# Redesigning a nanobody against holo-[acyl-carrier-protein] synthase

The target, holo-[acyl-carrier-protein] synthase from Actinomycetota: MIGLGIDAVEVDRFRRTLARTPGIRARLFTPAELEYVSAKADPAPSLAARFAAREAVMKALGVGLGAFGFHDVSVMVETSGQPRLLVSGRAAELSDAAGVTRWHLSITHVDLVAIAAAAAL

The starting nanobody: EVQLVESGGGLVQPGRSLTLSCAASGSTDGFAFAGWYRQAPGKQRELVAAIVVVNLYYADSVKGRFTISRDNAKNSIYLQMNSLRPEDTALYYCARKKDWGDPYAYWGQGTQVTVSS

The predicted pose of the binder on its target:
């Protein structure tokens, strides 16, 4: 294992930040991620988990703020329901340079908190 | 256009505290991507602290001593600086970005902090 990152995001604070800042959803999340949550009555827990996943990747690679763009890391959900990381652009370059050959992702969320763990292998 | 005005700098003795303020005027989207930078004489501008949506980030040299915060009602961000050291002496700037990966930002004029006996 090359690295492991974990992050937790308080859902209510995240929801309020999204509501207060027009356009922030498109800046943070890919169109595919936004489409996935579009049918949910409350997308905030799912989006908070996806934001946490980006931070978890940053920690797993040991890179600082701004090393890759928000759209360089995203979460897809397989038909089984299993979430997976998609890593592209600058984040993929950093991942390759670190010798990462695969990623494992675990996410969970409840009303209060969203948590993501990302393992670089 | 957005204008950023820093305040709260000054001359203080080592071990003391200061609070820097940065107020935004004009049209605002909040401080979803904002931070404090500093530049000491002869050195490059460096990030001190940042807010990225709900996450807070700090340079290793200030971690545990400095706290960034945001007050959306006052359209302001703050930097609480505790246990100040001579090496914290610098011109402090606040910055607001549309995207944290974007090289362009709105900058203030800076407020001087000098830590000296």
């Amino acid at each position: 294992m090359i690295g492991l990152g974990i992050d937790a995001v308080e859902v209510d604070r995240f929801r309020r930040t999204l509501a207060r800042t027009p356009g922030i959803r498109a800046r943070l999340f890919t169109p595919a991620e936004l489409e996935y949550v579009s049918a949910k009555a409350d997308p905030a827990p799912s989006l908070a988990a996806r934001f946490a996943a980006r931070e978890a990747v940053m920690k797993a690679l040991g890179v600082g703020l701004g090393a890759f763009g928000f759209h360089d890391v995203s979460v897809m959900v397989e038909t089984s329901g299993q979430p997976r990381l998609l890593v592209s652009g600058r984040a993929a370059e950093l991942s390759d340079a670190a010798g990462v050959t695969r990623w494992h992702l675990s996410i969970t969320h409840v009303d209060l908190v969203a948590i993501a763990a990302a393992a670089a292998l | 256009e957005v204008q950023l005005v820093e305040s709260g700098g000054g001359l203080v003795q080592p071990g003391r505290s200061l609070t820097l303020s940065c107020a935004a005027s004009g049209s605002t989207d909040g401080f979803a991507f904002a931070g404090w930078y500093r530049q000491a004489p002869g050195k490059q501008r460096e990030l001190v602290a940042a807010i990225v949506v709900v996450n807070l980030y700090y340079a290793d040299s200030v971690k545990g001593r400095f706290t960034i915060s945001r007050d959306n009602a006052k359209n302001s961000i703050y930097l609480q600086m505790n246990s100040l050291r001579p090496e914290d002496t610098a011109l402090y700037y606040c910055a607001r970005k549309k995207d944290w990966g974007d090289p362009y930002a709105y900058w203030g004029q800076g407020t001087q902090v000098t830590v000296s006996s």

The target site had a hydrophobic core of Phe14, Ile24, Leu28, Phe51, Leu65 and Phe70. Around it lay basic Arg13, Arg20 and Arg27, acidic Asp7 and Glu55, and a loop bearing Gly66, Phe68 and Gly69.

All structures and binding outcomes were computed rather than measured, and may be mistaken. Residues are numbered sequentially along each chain, not by an antibody scheme. Each design was made from, and compared with, the best so far, called the reference.

## Design 1

The binder received four substitutions: phenylalanine 31 to leucine, asparagine 55 to lysine, lysine 98 to tyrosine and tyrosine 104 to aspartate. Asn55 in CDR2 had touched target Phe51, and the backbone of Lys98 in CDR3 had hydrogen-bonded to Arg27; the others had no steady contact. The predicted effect on binding was an improvement, and this became the reference.

Lys55 added a salt bridge to target Asp7 and a hydrogen bond to the Ala8 backbone, while Tyr98 lay against Arg27. The charge pair plausibly helped, although this comparison could not apportion credit.

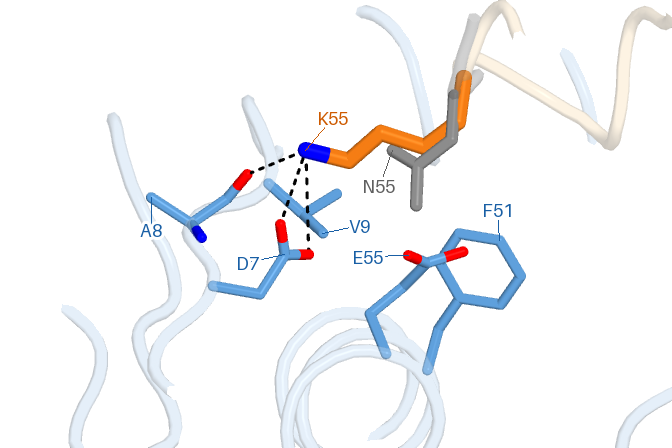
Asparagine 55 (gray) to lysine (orange), with target Asp7, Ala8 and Phe51 in blue. Throughout, dashed lines are the polar contacts of just the one model drawn; the text follows the consensus of the predictions, so the two can differ.

## Design 2

Leucine 56, a CDR2 residue without lasting target contact, was changed to threonine. The binder was predicted to perform like the reference, which was retained. Threonine also found no partner, probably explaining the tie.

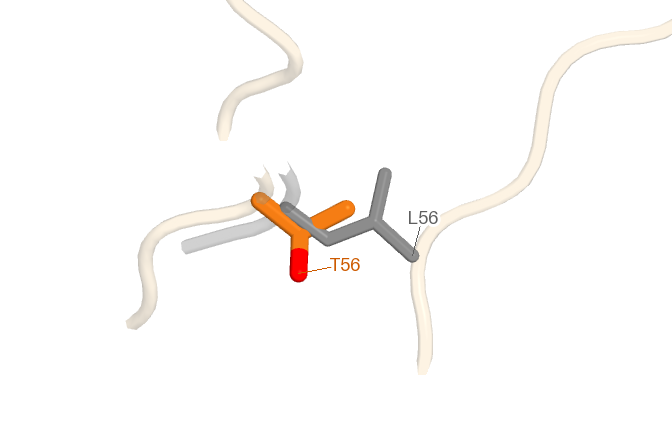
Leucine 56 to threonine, with no target residue near enough to show.

## Design 3

Valine 53 in CDR2, which rested against target Phe14, Thr17, Leu28 and Phe51, was changed to tryptophan. Against the reference, it lost on predicted binding.

Tryptophan additionally reached target Leu18, Thr21 and Ile24, but binder Ala32, Val52 and Val54 each lost a contact. The large ring may have crowded its neighbors out of position.

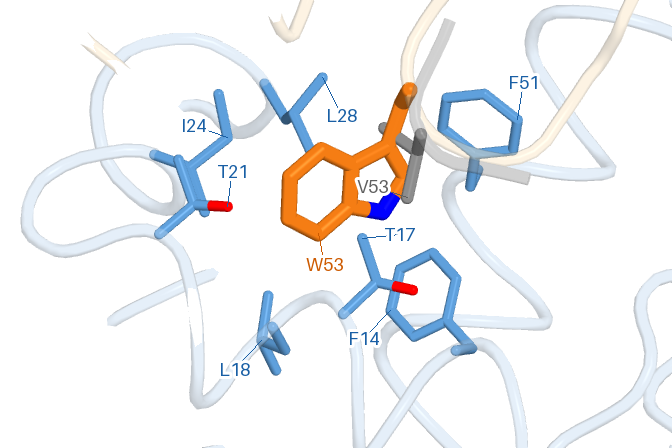
Valine 53 to tryptophan among target Phe14, Ile24, Leu28 and Phe51.

## Design 4

Alanine 34 in CDR1, which had no steady target contact, was changed to methionine. Predicted recognition of the target was better, and this variant became the reference.

Methionine did not engage the target either. Elsewhere, binder Asp29 gained a salt bridge to Arg27 and Asp99 met Gly69, although binder Arg96 approached the like-charged Arg27. An indirect adjustment of the loops is a possible explanation.

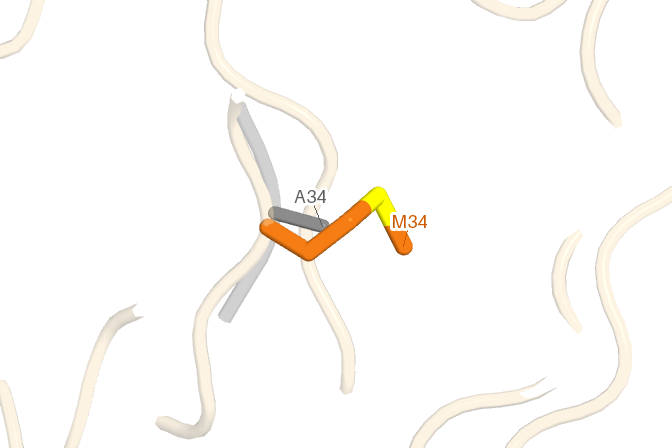
Alanine 34 to methionine, with no target residue near enough to show.

## Design 5

Aspartate 99 in CDR3 was changed to leucine. It had touched target Gly69 and Phe70 and hydrogen-bonded to the latter's backbone. The new sequence was predicted to bind more loosely.

Leucine kept only the packing against Phe70, and binder Asp29 lost its salt bridge. A hydrocarbon side chain cannot accept a hydrogen bond, which probably contributed.

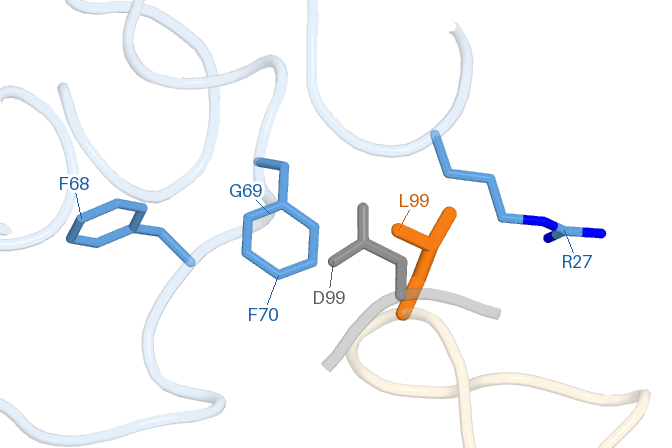
Aspartate 99 to leucine beside target Gly69 and Phe70.

## Design 6

Lysine 55, partner to target Asp7, Ala8 and Phe51, was changed to serine. In short, worse binding was expected.

Serine stayed against Phe51 and hydrogen-bonded to target Glu55, but this apparently could not replace the links to Asp7 and Ala8.

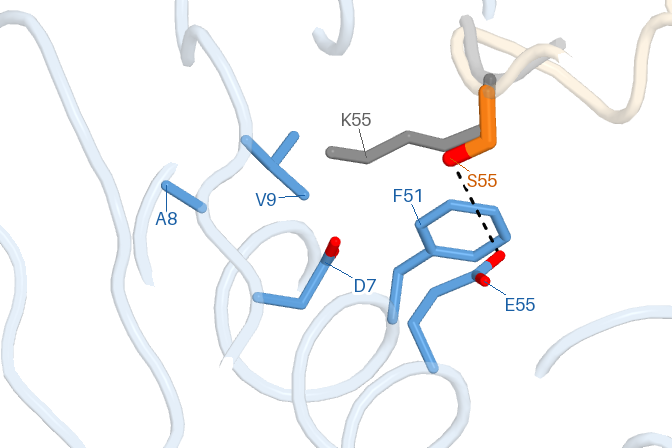
Lysine 55 to serine near target Asp7, Phe51 and Glu55.

## Design 7

Glycine 101 in CDR3, which grazed target Gly66, Phe68 and Gly69, was changed to alanine. The computed effect on binding was neutral, so the reference stood.

Alanine settled against Gly66 and Phe68, while binder Asp99 lost its hold on Gly69 and Phe70. Gain and loss may have cancelled.

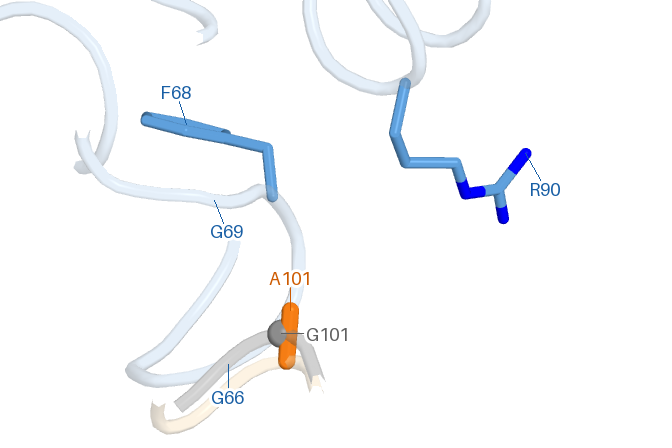
Glycine 101 to alanine beside target Gly66, Phe68 and Gly69.

## Design 8

Lysine 55, still linked to target Asp7 and Ala8, was returned to asparagine. The binder was predicted to underperform the reference.

Only its Phe51 contact survived, and no contacts changed elsewhere. This reversal isolated one substitution from Design 1, supporting the inference that lysine's reach and charge were useful.

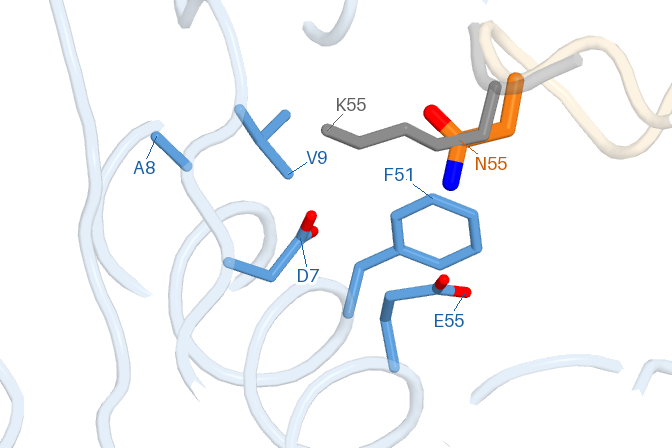
Lysine 55 to asparagine near target Asp7, Ala8 and Phe51.

## Design 9

Glycine 101, at the fringe of the target's Gly66 loop, was changed to serine. It tied with the reference on predicted binding and was not kept.

Serine made the same exchange of contacts as alanine, suggesting that its hydroxyl added little.

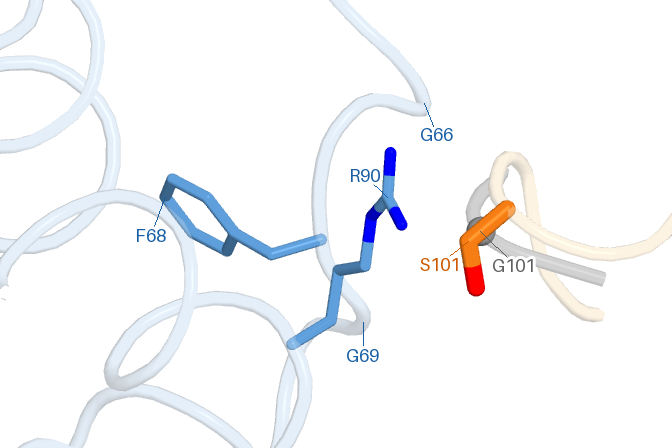
Glycine 101 to serine beside target Gly66, Phe68 and Gly69.

## Design 10

This design combined alanine 50 to leucine, valine 52 to alanine, valine 53 to leucine and glycine 101 to serine. Ala50 had brushed target Leu65 and Gly101 the adjoining loop; Val52 had touched Phe51, Leu65 and Phe70, and Val53 the Phe14 patch. Modelled recognition was far poorer.

Leu50, Leu53 and Ser101 all added packing, but Ala52 retained only a glancing contact with Phe51. Serine 101 had been neutral alone, so disturbed CDR2 packing was the likelier cause, although no single substitution could be blamed.

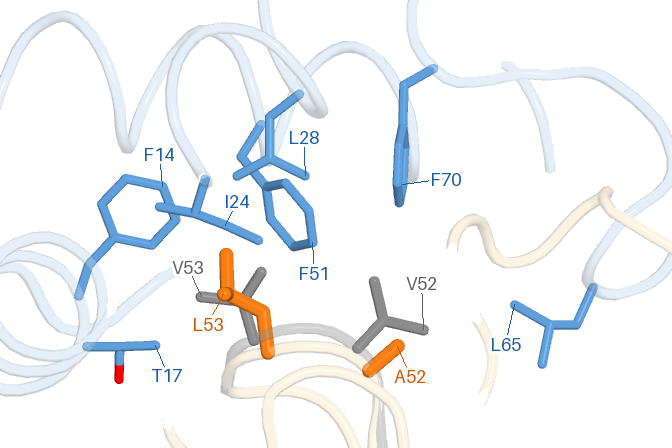
Valine 53 to leucine and valine 52 to alanine, with target Phe14, Phe51, Leu65 and Phe70.

## Design 11

The substitutions were aspartate 29 to tyrosine, alanine 32 to tryptophan, valine 54 to glutamate and aspartate 102 to alanine. Asp29 had paired with target Arg27, Ala32 had touched Ile24, and Val54 had touched Arg13 and Phe14; Asp102 had no steady partner. The sequence was predicted to bind far more loosely.

Tyr29, Trp32 and Glu54 hydrogen-bonded to target Arg27, Thr21 and Thr17, respectively. Losing the salt bridge and the packing on Ile24 and Phe14 may have outweighed these bonds.

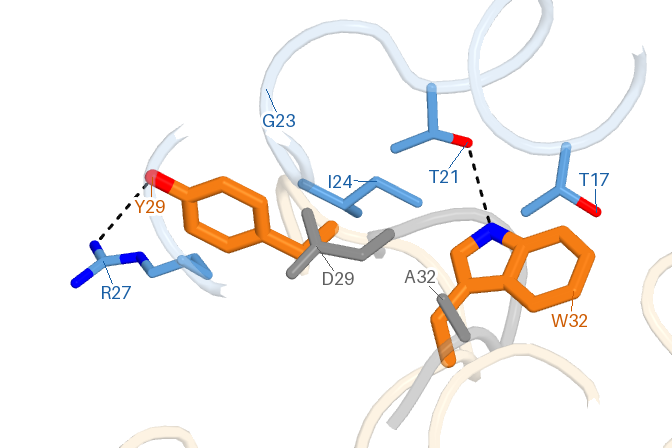
Aspartate 29 to tyrosine and alanine 32 to tryptophan near target Thr21, Ile24 and Arg27.

## Design 12

Tyrosine 57 in CDR2, which lay against target Glu55 and Leu65 and hydrogen-bonded to the former, was changed to lysine. The prediction, briefly, was worse binding.

Lysine formed a salt bridge with Glu55 and still touched Leu65, but binder Asp29 and Phe33 lost contact with Arg27. The rigid ring probably fitted better than a flexible chain, even one of complementary charge.

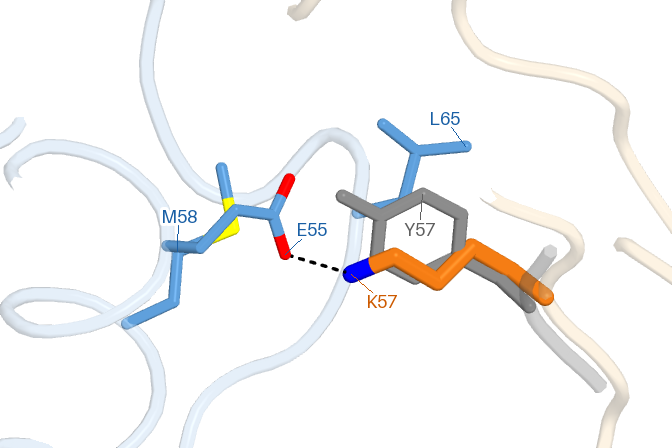
Tyrosine 57 to lysine beside target Glu55, Met58 and Leu65.

## Design 13

Alanine 32 in CDR1, which touched only target Ile24, was changed to proline. The computed effect on binding was an improvement, making this the reference.

Proline contacted Ile24, Arg27, Leu28 and Phe70, while binder Phe33 withdrew from Ile24 and Arg27. Binder Asp29 exchanged its salt bridge for a hydrogen bond to the Gly23 backbone, and Trp100 gained target Phe51 and Arg54. The compact ring plausibly filled hydrophobic space while stiffening the loop.

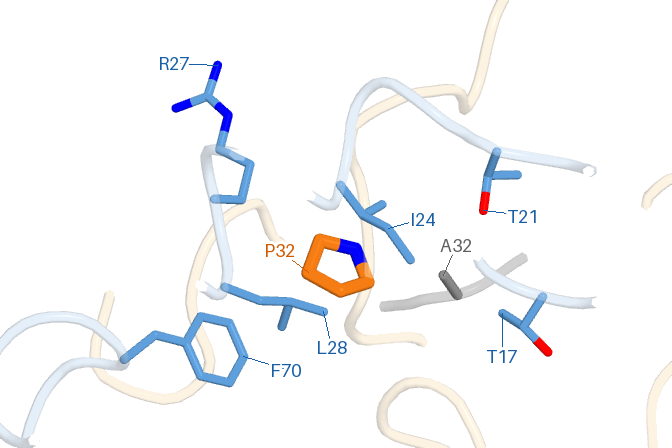
Alanine 32 to proline among target Ile24, Arg27, Leu28 and Phe70.

## Design 14

This design combined glycine 30 to tryptophan, tyrosine 57 to tryptophan, tyrosine 98 to aspartate and aspartate 99 to isoleucine. Gly30 had skimmed target Gly23, Ile24 and Arg27, Tyr98 had touched Arg27, and Tyr57 and Asp99 had hydrogen-bonded to Glu55 and Phe70, respectively. The binder was predicted to fall far short of the reference.

Trp30 reached Arg27, but both hydrogen bonds disappeared, Asp98 found no steady partner, and Pro32 left target Leu28 and Phe70. Several losses probably accumulated.

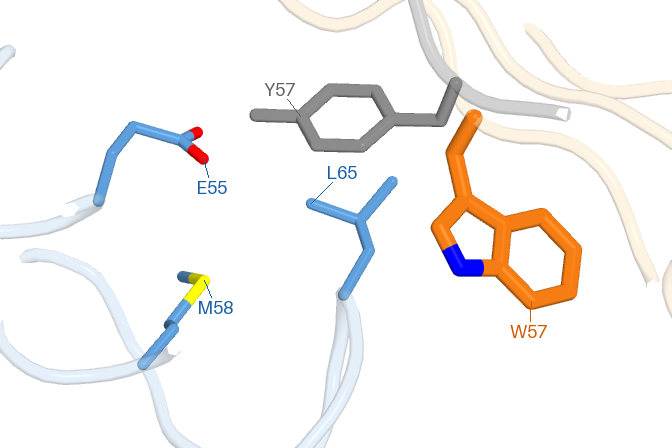
Tyrosine 57 to tryptophan beside target Glu55, Met58 and Leu65.

## Design 15

Glycine 30 in CDR1, lightly touching target Gly23, Ile24 and Arg27, was changed to tryptophan alone. Against the reference, it lost on predicted binding.

Tryptophan lay against Gly23, but binder Asp29 lost its hydrogen bond there. Glycine's size or flexibility may have suited this loop better.

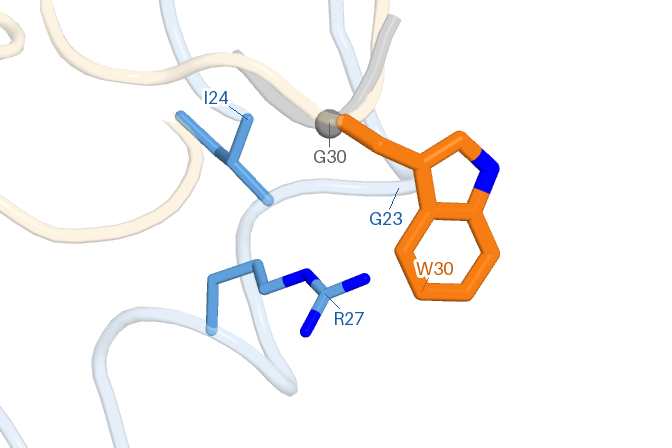
Glycine 30 to tryptophan near target Gly23, Ile24 and Arg27.

## Design 16

The substitutions were aspartate 29 to tyrosine, glycine 30 to tyrosine, valine 54 to glutamine and tryptophan 100 to tyrosine. Asp29 and Gly30 had adjoined target Gly23, Val54 had touched Arg13 and Phe14, and Trp100 in CDR3 had spanned Phe51, Arg54, Met58 and the Gly66 loop. Predicted recognition was much poorer.

Tyr30 reached target Thr21 and Ile24, and Gln54 bonded to the Glu10 and Phe14 backbones. However, Tyr29 had no steady contact, Tyr100 covered less of the site, and binder Val52 and Val53 lost some packing. Together these suggested a poorer fit.

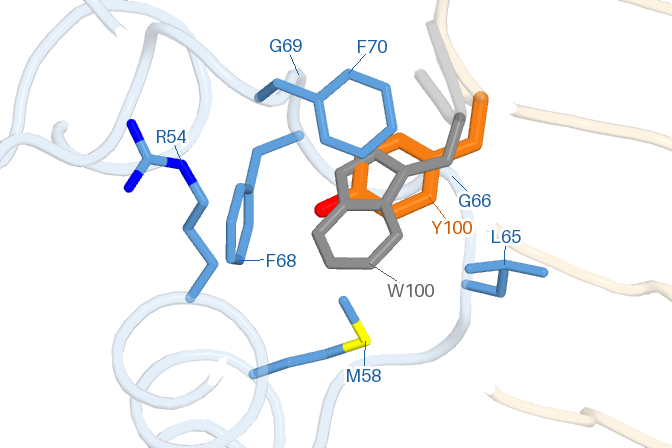
Tryptophan 100 to tyrosine among target Arg54, Met58, Leu65 and Phe68.

## Design 17

This design combined aspartate 29 to phenylalanine, glycine 30 to alanine, tyrosine 98 to phenylalanine and tryptophan 100 to tyrosine. The first two had bordered target Gly23, Tyr98 had touched Arg27, and Trp100 had bonded to the Phe68 backbone. The sequence was expected to bind more loosely.

Ala30 met target Thr21, Phe98 kept Arg27, and Tyr100 bonded to Glu55. Phe29 only grazed Arg27, so the loss of aspartate's contacts was a possible, unisolated cause.

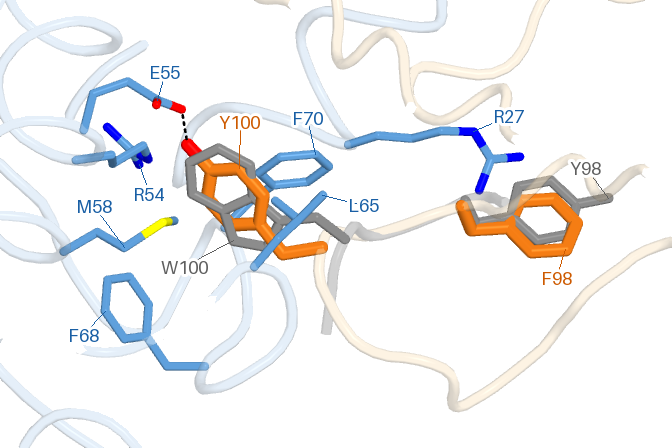
Tryptophan 100 to tyrosine and tyrosine 98 to phenylalanine, with target Arg27, Glu55 and Phe68.

## Design 18

Valine 53, nestled among target Phe14, Thr17, Ile24, Leu28 and Phe51, was changed to asparagine. In short, far worse binding was predicted.

Asparagine hydrogen-bonded to Thr17 but lost Ile24, Leu28 and Phe51. A polar amide was probably costly in this oily pocket, where bulky tryptophan had also fared poorly.

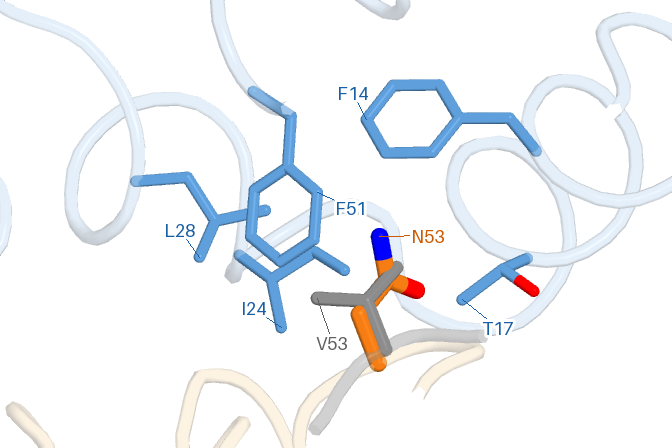
Valine 53 to asparagine among target Phe14, Thr17, Leu28 and Phe51.

## Design 19

Tryptophan 100, with its broad packing and bond to the target's Phe68 backbone, was changed to tyrosine alone. The predicted effect on binding was neutral, and tryptophan was retained.

Tyrosine kept Met58, Leu65, Phe68, Gly69 and Phe70, and a hydrogen bond to target Glu55 perhaps offset its losses. This suggested that the setbacks in Designs 16 and 17 involved their other substitutions.

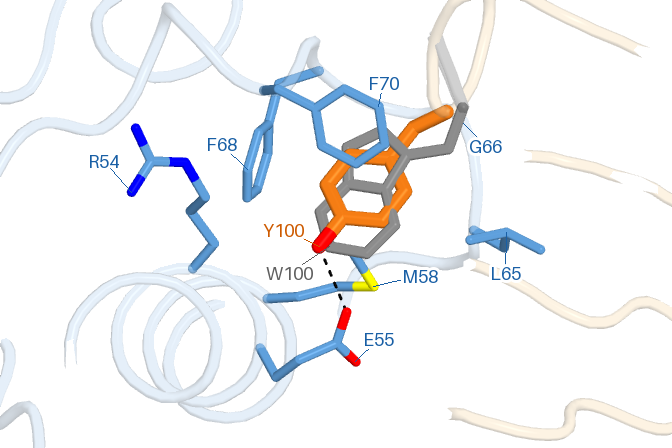
Tryptophan 100 to tyrosine among target Glu55, Met58, Leu65 and Phe68.

## What the target wants from a binder

The best overall was Design 13: EVQLVESGGGLVQPGRSLTLSCAASGSTDGLPFMGWYRQAPGKQRELVAAIVVVKLYYADSVKGRFTISRDNAKNSIYLQMNSLRPEDTALYYCARKYDWGDPDAYWGQGTQVTVSS

It carried Leu31, Pro32, Met34, Lys55, Tyr98 and Asp104, had a confidently modelled interface, and was predicted to bind far better than the starting nanobody.

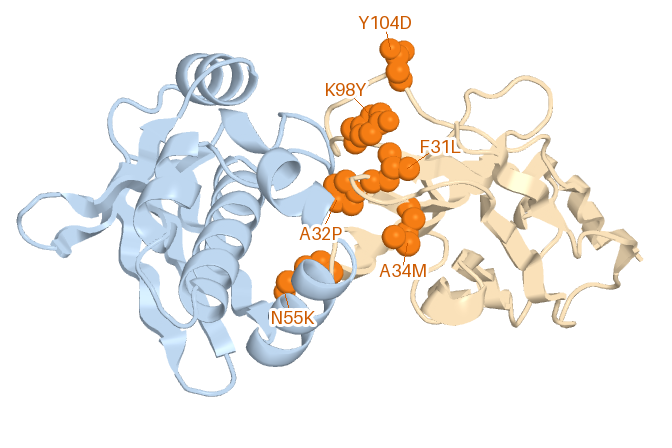
The final complex, with the target pale blue, the binder pale orange and substituted side chains as orange spheres.

The predictions favored compact nonpolar side chains against the hydrophobic core: binder Pro32, Val53 and, less certainly, Val52. Around these, they favored Lys55 reaching target Asp7, Tyr57 bonding to target Glu55, and Asp99 bonding to the target's Phe70 backbone. Binder position 100 accepted either tryptophan or tyrosine, Met34 seemed to help indirectly, and positions 56 and 101 tolerated the modest changes tried.

They argued against a large ring at binder position 30 or 53, a polar amide at 53, short neutral residues at 55, lysine at 57 and a hydrocarbon at 99. Extra contacts were no guarantee of better predicted binding, especially where existing packing was lost in exchange.